# Shaping a minibinder for a glyoxalase surface

A lysine at the end of a helix marks this site on the glyoxalase of Burkholderia pseudomultivorans, offering a positive charge beside a largely nonpolar patch and a short strand.

Target sequence: MEVSACGPVQASSVWSNGVQAGTEGFHRRPIGLRDTVHGALASNGGALRVAHHDKGETEMKVSMLLYPVDDIDTALPLFVDGLGLGVKFRDGDRYCALDAGPLTIALVAGDEQIVERAALTLRVDEDDDLYAAMARVVKAGASVRVPVQAGPHEYRAVLEDRNGALLVISQKRAA

Starting binder, 64 residues: PPLSPEEARKEFLRRLLKAMLPEFAEDNISPDAQSDALRRNGAYEAEVAEGRAMYEEVLRRRAQ

In silico complex, binder last:
């Protein structure tokens, strides 16, 4: 399992496509690593054992996995040739969205790197209160690593959970 | 003009605290845990104390 060596990530530079940069690049944290995956989905009478959850009115939806890389061209063979993923969209040398089925994986480099390690991005519906959504995540134990900053198309914040995993919370803004 | 880094921090904390008060009170989160959450999110001790006082008042009003 990879333990993330702390490389500096300029959390605000990705959002500076026409947006005022954040001022303190000092939200860098040592990264804790946890990696345990097991569990089997049985397709017999067990019905997948997935909880049947009524959608809550405050549920955020995962929009993509941000995957920071040093260089997209160097990173792509693992995903395309190794994992068999297709390219959905590529914007230069800074952004490449990959089709991973129900999930999009976005390889991000340079100014698009708003996180130093992989992070789920969760979208708050534009009719919901971004700060209320953030408060619920903070209530559950997260801390804000990068405060809300406005980008060209969305507000974004970076949060860290108790295990050191990063989450990006975003909400569309009117241009 | 753009906000300075300290002004941006204070504005973020102001908005976050405003949202935290009702959300935390709904679950009856302890004032100590609320204070710890403010510290984790960049509040200085004076701001933590102010936020705690506001939160305790919210809890008192809900207990009526």
């Amino acid at each position: 399992m990879e333990v993330s060596a702390c490389g500096p990530v300029q959390a605000s530079s990705v959002w500076s496509n026409g947006v005022q940069a954040g001022t303190e690049g000092f939200h860098r944290r040592p990264i804790g690593l946890r990696d345990t995956v097991h569990g089997a989905l049985a397709s017999n009478g067990g019905a997948l054992r997935v909880a049947h959850h009524d959608k809550g009115e405050t549920e955020m939806k995962v929009s993509m996995l941000l995957y920071p890389v040093d260089d997209i061209d160097t990173a792509l063979p693992l995903f395309v040739d190794g994992l068999g993923l297709g390219v959905k969209f590529r914007d230069g040398d800074r952004y490449c969205a990959l089709d991973a089925g129900p999930l999009t994986i976005a390889l991000v480099a340079g100014d698009e790197q708003i996180v130093e390690r992989a992070a789920l991005t969760l979208r708050v519906d534009e009719d919901d209160d971004l700060y209320a959504a953030m408060a619920r995540v903070v209530k559950a134990g997260a801390s804000v690593r990068v405060p809300v900053q406005a980008g060209p198309h969305e507000y974004r914040a970076v949060l860290e959970d108790r295990n050191g995993a990063l989450l990006v919370i975003s909400q569309k803004r009117a241009a | 003009p753009p906000l300075s880094p300290e002004e941006a921090r204070k504005e973020f904390l102001r908005r976050l605290l405003k949202a935290m008060l009702p959300e935390f009170a709904e679950d009856n989160i302890s004032p100590d845990a609320q204070s710890d959450a403010l510290r984790r999110n960049g509040a200085y001790e004076a701001e933590v104390a102010e936020g705690r006082a506001m939160y305790e008042e919210v809890l008192r009003r809900r207990a009526q």

All structures and binding outcomes here are computed, not measured, and may be mistaken.

At the start, the binder's first helix lays Phe12, Arg15, Leu16 and Ala19 on the patch around target Tyr131 and Ala135. Binder Glu23, Phe24, Asp27 and Ile29 surround the lysine, Lys139, while Arg40 and Asn41 of the second helix hydrogen-bond to the target backbone. Each design is made from and compared with the reference, the best design so far.

## F12Y/M20R/F24W

What happens when the first helix takes three larger, more polar side chains?

Result: F12Y/M20R/F24W sharply decreases predicted affinity. No reliable pose emerges. In the reference, binder Phe12 nestles among target Tyr131, Met134, Val144 and Pro147, where an added hydroxyl may fit poorly, though the other changes could also be responsible.

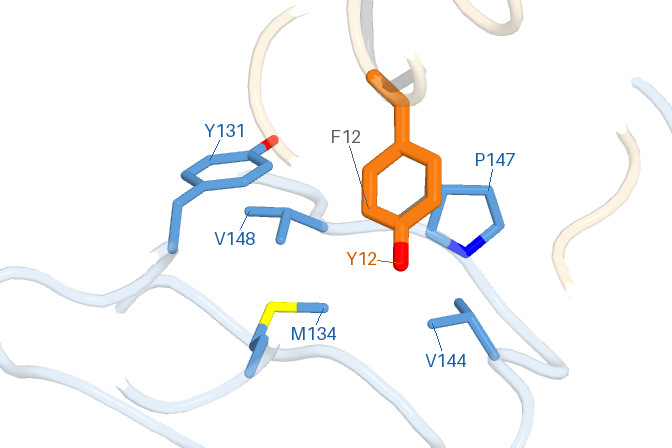
F12Y is overlaid on the reference pose near target Tyr131 and Val144, with the old side chain gray, the new orange and target residues blue. Each close-up shows one of several predicted models, with close polar atoms joined by dashes; the text follows the consensus of the predictions, so the two can differ.

## P5I/R40K/N41E

How do lysine and glutamate fare in the second helix, alongside Ile5?

Result: P5I/R40K/N41E underperforms heavily in silico. Its placement is uncertain. Binder Arg40 and Asn41 originally bond to the backbone of target Val138, Ala142 and Val144. Lysine has fewer hydrogen-bond donors and charged glutamate has none, which may explain the loss.

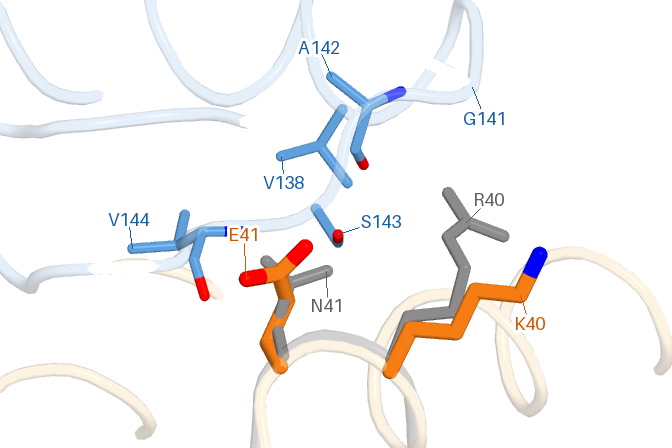
R40K and N41E are overlaid on the reference pose beside target Val138, Ala142 and Val144.

## P2D/F24A/N41W

What follows from removing one aromatic side chain and adding another, with Asp2?

Result: With P2D/F24A/N41W, predicted affinity decreases steeply. The model settles on no dependable arrangement. Alanine probably cannot cover target Val138 and Lys139 as binder Phe24 does, and tryptophan may crowd the strand.

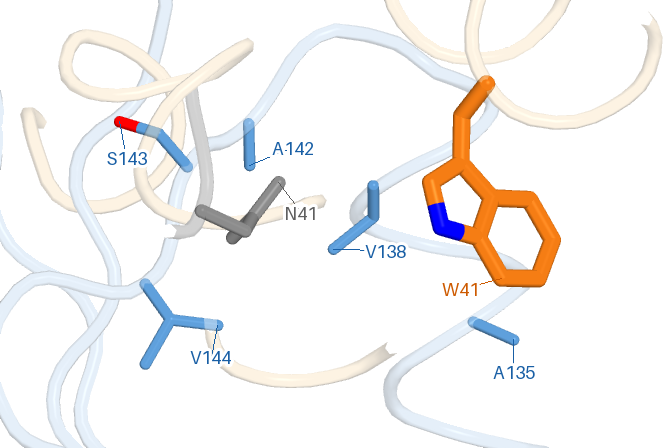
N41W is placed on the reference pose near target Val138, Ser143 and Val144.

## R15Y/E23L/D27Y

How does the first helix respond to giving up three charges?

Result: R15Y/E23L/D27Y greatly underperforms in silico. Its contacts cannot be assigned. Binder Glu23 normally forms salt bridges with target Arg136 and Lys139, and Asp27 with Lys139. Neutral replacements cannot pair these charges, a plausible cost.

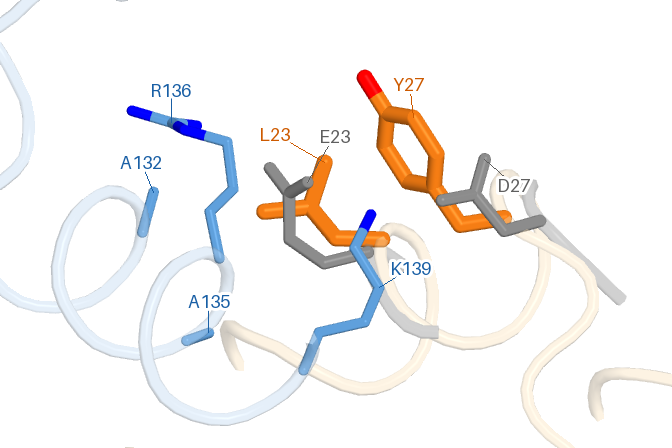
E23L and D27Y are overlaid on the reference pose facing target Arg136 and Lys139.

## R15I/L16W/M20L

What does a more hydrophobic first helix do?

Result: Predicted affinity decreases greatly for R15I/L16W/M20L. The binding geometry is unresolved. Binder Leu16 rests on target Ala135 in the reference, and tryptophan may be too bulky there. Losing binder Arg15 against target Tyr131 could also matter.

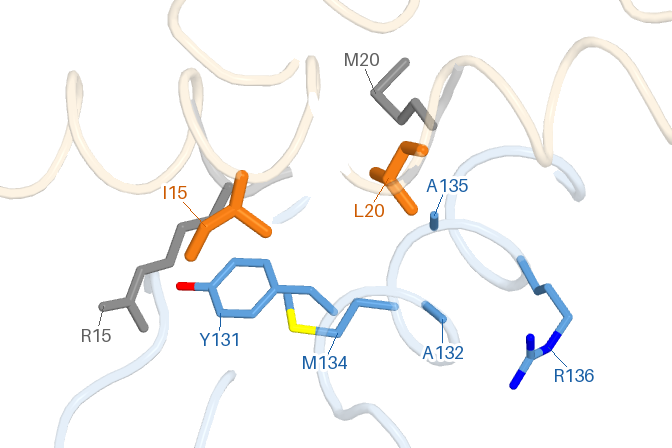
R15I and M20L are placed on the reference pose near target Tyr131 and Ala135.

## R15L/N41E

What if one helix loses a positive charge and the other gains a negative one?

Result: R15L/N41E underperforms in silico by a wide margin. No trustworthy pose is found. Glutamate may sit badly near the backbone oxygen of target Val144, or leucine may poorly replace arginine along target Tyr131.

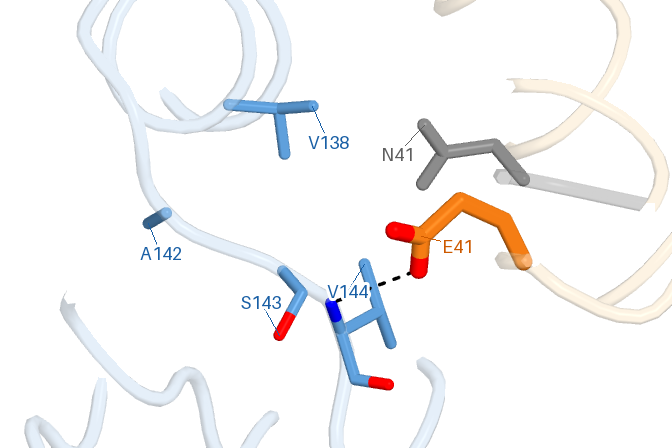
N41E is shown beside target Val138, Ser143 and Val144.

## P2A/F12M

How does a flexible methionine compare with the Phe12 ring, with Ala2 added?

Result: P2A/F12M leaves predicted affinity about unchanged. The reference stays. Binder Met12 keeps target Val144 and Pro147 but loses Tyr131 and Met134, while binder Leu16 gains target Val138, perhaps compensating. Position 2 has no lasting contact either way.

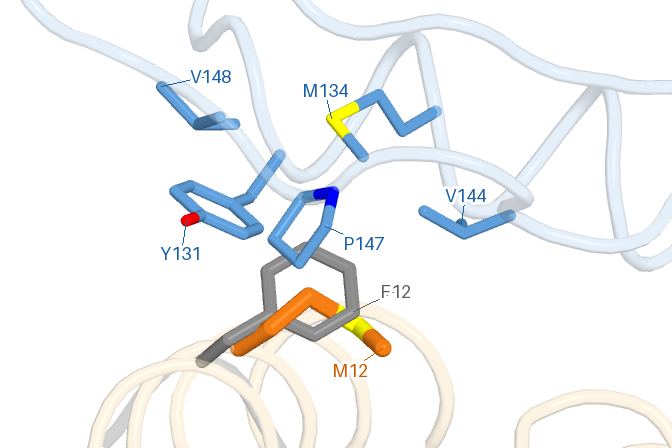
F12M is shown among target Tyr131, Met134, Val144 and Pro147.

## F12L/R15M

How do leucine and methionine suit the area around target Tyr131?

Result: F12L/R15M brings a large decrease in predicted affinity. The binder cannot be placed reliably. Both original residues touch Tyr131, and branched leucine may adapt to the patch less readily than Met12 does, although its effect is not isolated.

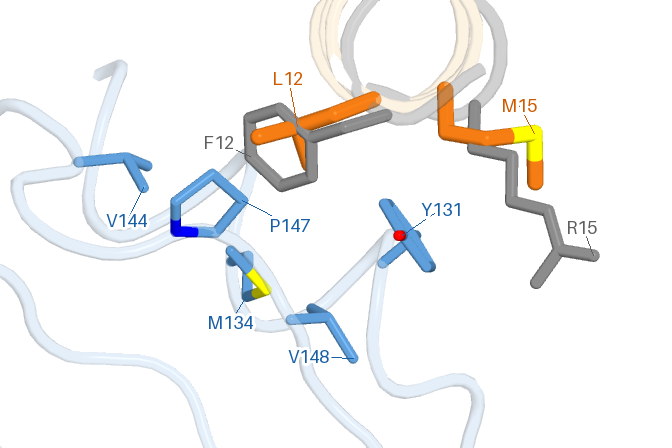
F12L and R15M are overlaid on the reference pose near target Tyr131 and Pro147.

## P5Y/M20W/D27K

What comes of two new aromatics and a charge reversal?

Result: P5Y/M20W/D27K underperforms in silico. Its pose is uncertain. Binder Lys27 may repel target Lys139, which Asp27 attracts. Binder Pro5 and Met20 have little or no contact to lose, though their replacements add bulk.

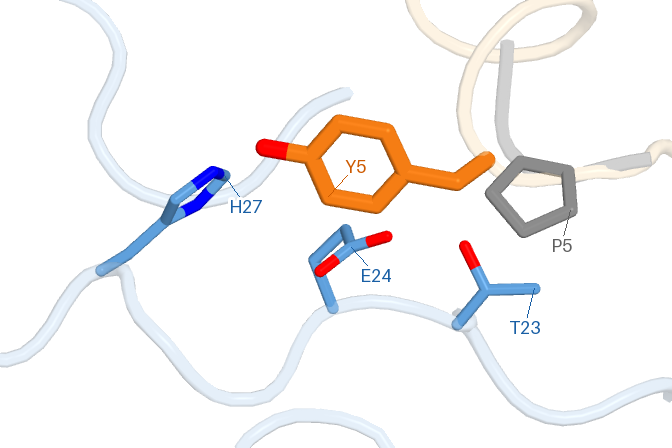
P5Y is placed on the reference pose near target Thr23, Glu24 and His27.

## P2T/F12V/F24Y

What if Phe12 shrinks and Phe24 gains a hydroxyl, alongside Thr2?

Result: Predicted affinity decreases sharply with P2T/F12V/F24Y. No dependable complex is modelled. Valine may be too short to span the patch from target Tyr131 to Pro147, and tyrosine could disturb packing near target Val138.

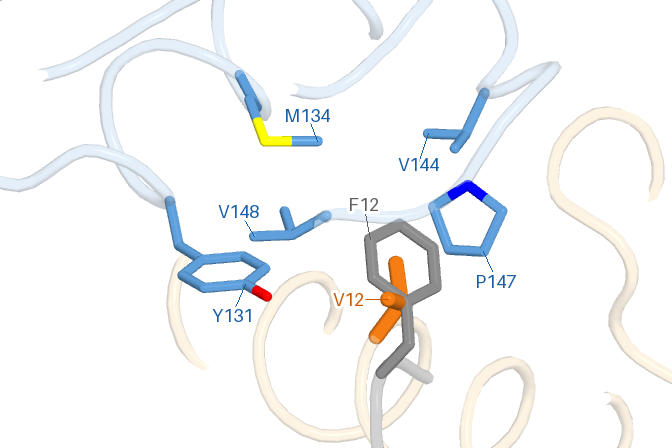
F12V is shown with target Tyr131, Met134, Val144 and Pro147.

## L16F/D27S

How does a larger residue 16 combine with a smaller residue 27?

Result: L16F/D27S underperforms the reference in silico. The new contacts are unresolved. Serine cannot form the salt bridge to target Lys139, and phenylalanine may crowd target Ala135.

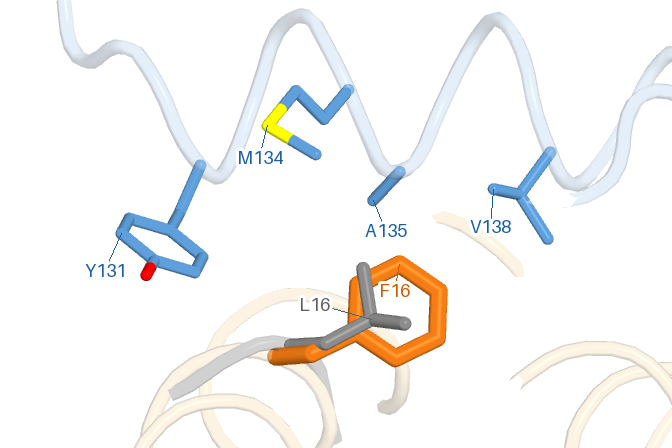
L16F is overlaid on the reference pose near target Met134, Ala135 and Val138.

## D27V/I29E

What happens when a negative charge moves from the helix to the following loop?

Result: D27V/I29E strongly decreases predicted affinity. No pose can be trusted. Both original residues contact target Lys139, so the loss suggests that a nearby acid may not substitute for a well-placed one.

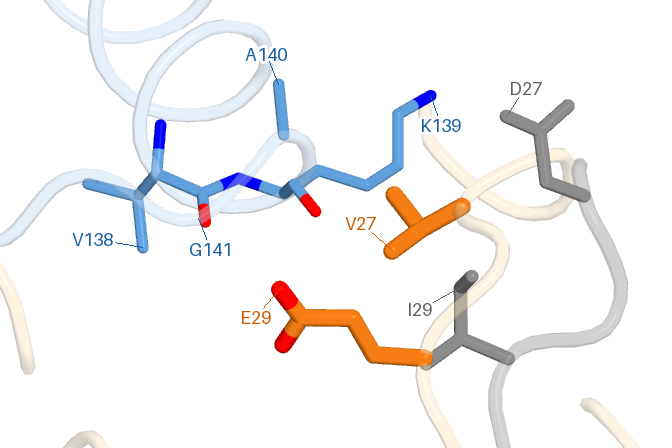
D27V and I29E are placed on the reference pose around target Lys139.

## K18R/N41S/Y44D

What does a smaller residue 41 do, together with two changes outside the contact surface?

Result: K18R/N41S/Y44D greatly outperforms in silico and becomes the reference, carrying all three changes forward. Binder Ser41 still touches target Val144 but gives up asparagine's hydrogen bond and its packing against Val138 and Ser143. Binder positions 18 and 44 have no persistent contact before or after.

Elsewhere, binder Leu16 gains target Met134, Met20 settles on target Ala135, and Arg40 bonds to the backbone of target Gly141. Binder Phe24 leaves target Val138, and Asp27 loses its packing against target Lys139. Serine may let the helices seat more closely, but no single change can be credited.

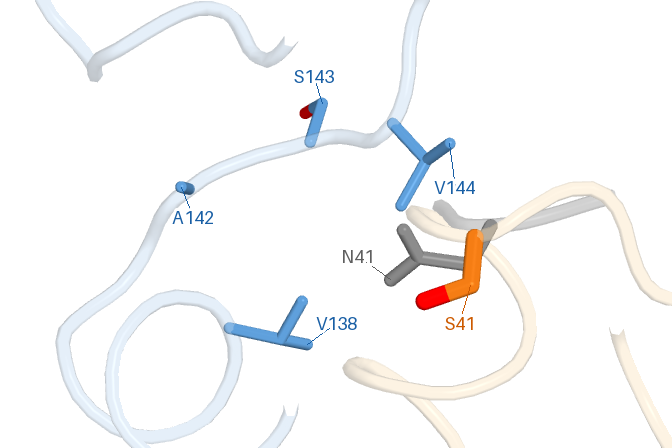
N41S is shown beside target Val138, Ser143 and Val144.

## N28S/D36E

What is the effect of conservative changes in the loop and second helix?

Result: N28S/D36E heavily underperforms the new reference in silico. Neither position steadily touches the target in either design. Binder Met20 gains target Lys139, but Phe24 loses it, and Glu23 loses its backbone hydrogen bond with that lysine and its packing against target Ala135. The contacts do not explain how the changes cause this.

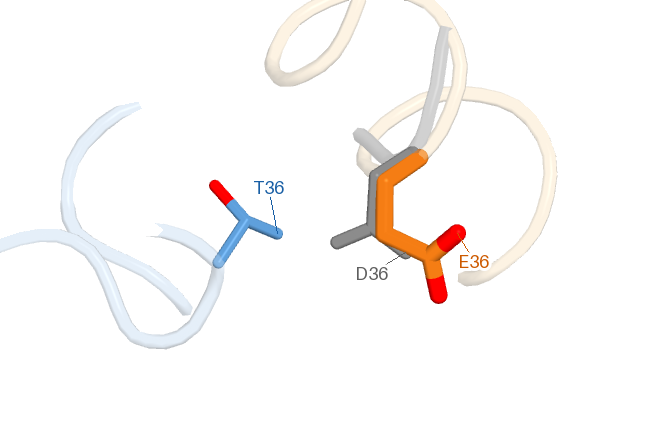
D36E is shown near target Thr36, with the old binder overlaid on the new pose.

## I29T/Q34F

How does a more polar loop residue fare with a new ring in the second helix?

Result: Predicted affinity increases with I29T/Q34F, and both changes join the reference. Binder Thr29 only grazes target Lys139, against which isoleucine rests, and position 34 remains without a stable contact. The binder shifts, and its Glu23 now lies against Lys139 while losing the salt bridge to target Arg136. The benefit may come from this repositioning.

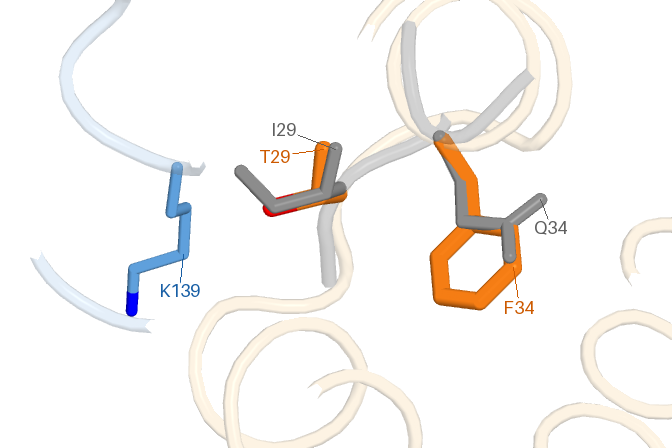
I29T and Q34F are shown with target Lys139, with the old binder overlaid on the new pose.

## F12M/R40Y

What happens when Met12 returns, this time with Tyr40?

Result: F12M/R40Y causes a steep decrease in predicted affinity. Binder Arg40 bonds to the backbone of target Val138, Gly141, Ala142 and Val144, whereas tyrosine merely brushes Ser143 and Val144. Binder Met12 loses target Tyr131, Met134 and Val148. The pose moves, and contacts gained by binder Phe24, Asp27 and Ser41 do not make up the difference. Since F12M is tolerated earlier, R40Y is the likelier cause, though the backgrounds differ.

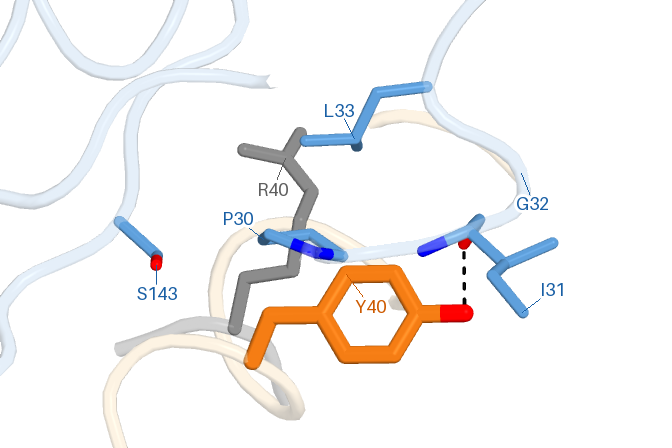
R40Y is shown near target Leu33 and Ser143, with the old binder overlaid on the new pose.

## P22L/F24V

What follows from replacing a helix proline and shortening residue 24?

Result: P22L/F24V underperforms in silico. Binder Leu22 rests on target Ala40, which proline only skims, and the shifted binder brings its Arg14 and Leu17 onto target Leu33. However, binder Val24 and Glu23 both lose target Lys139, although Glu23 pairs with target Arg136 again. Releasing the lysine probably outweighs the gains.

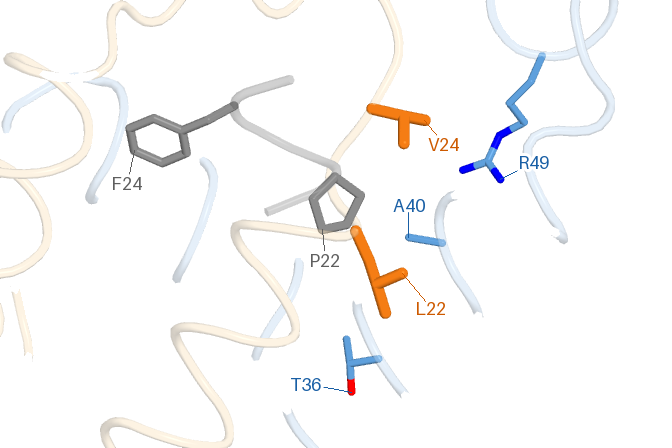
P22L and F24V are shown with target Thr36, Ala40 and Arg49, with the old binder overlaid on the new pose.

## K18R/I29T/Q34F/N41S/Y44D

The best design combines these five changes. It far outperforms the start in silico, with a confidently modelled interface.

Final sequence: PPLSPEEARKEFLRRLLRAMLPEFAEDNTSPDAFSDALRRSGADEAEVAEGRAMYEEVLRRRAQ

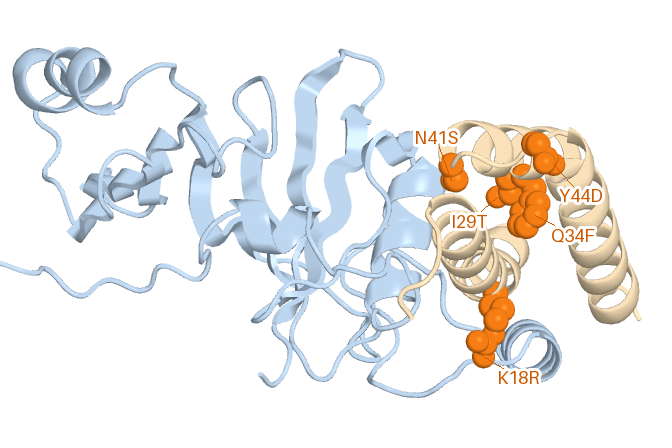
The final complex shows the target in pale blue, the binder in pale orange and the changed side chains as orange spheres.

## What this target wants

The predictions favor a large nonpolar residue at binder position 12, with phenylalanine covering the patch from target Tyr131 to Val148 and methionine tolerated in one setting. Binder Arg15, Leu16, Ala19 and Met20 complete the packing along that target helix. Target Lys139 is best served by acids at binder positions 23 and 27 and phenylalanine at 24.

Near the strand, the predictions favor binder Arg40 as a donor to the target backbone and a small residue at 41, though serine appears only in combination. Binder Leu21, Met54, Val58 and Arg61 also touch target Thr36, Leu33, Val37 and Leu41, respectively, but are never varied.

Designs fare worse in silico when they remove the acids around the lysine, put aromatics at binder position 16, replace Arg40, or place glutamate or tryptophan at 41. These warnings all come from combined changes, and even mild changes outside the contact surface can carry a large predicted cost.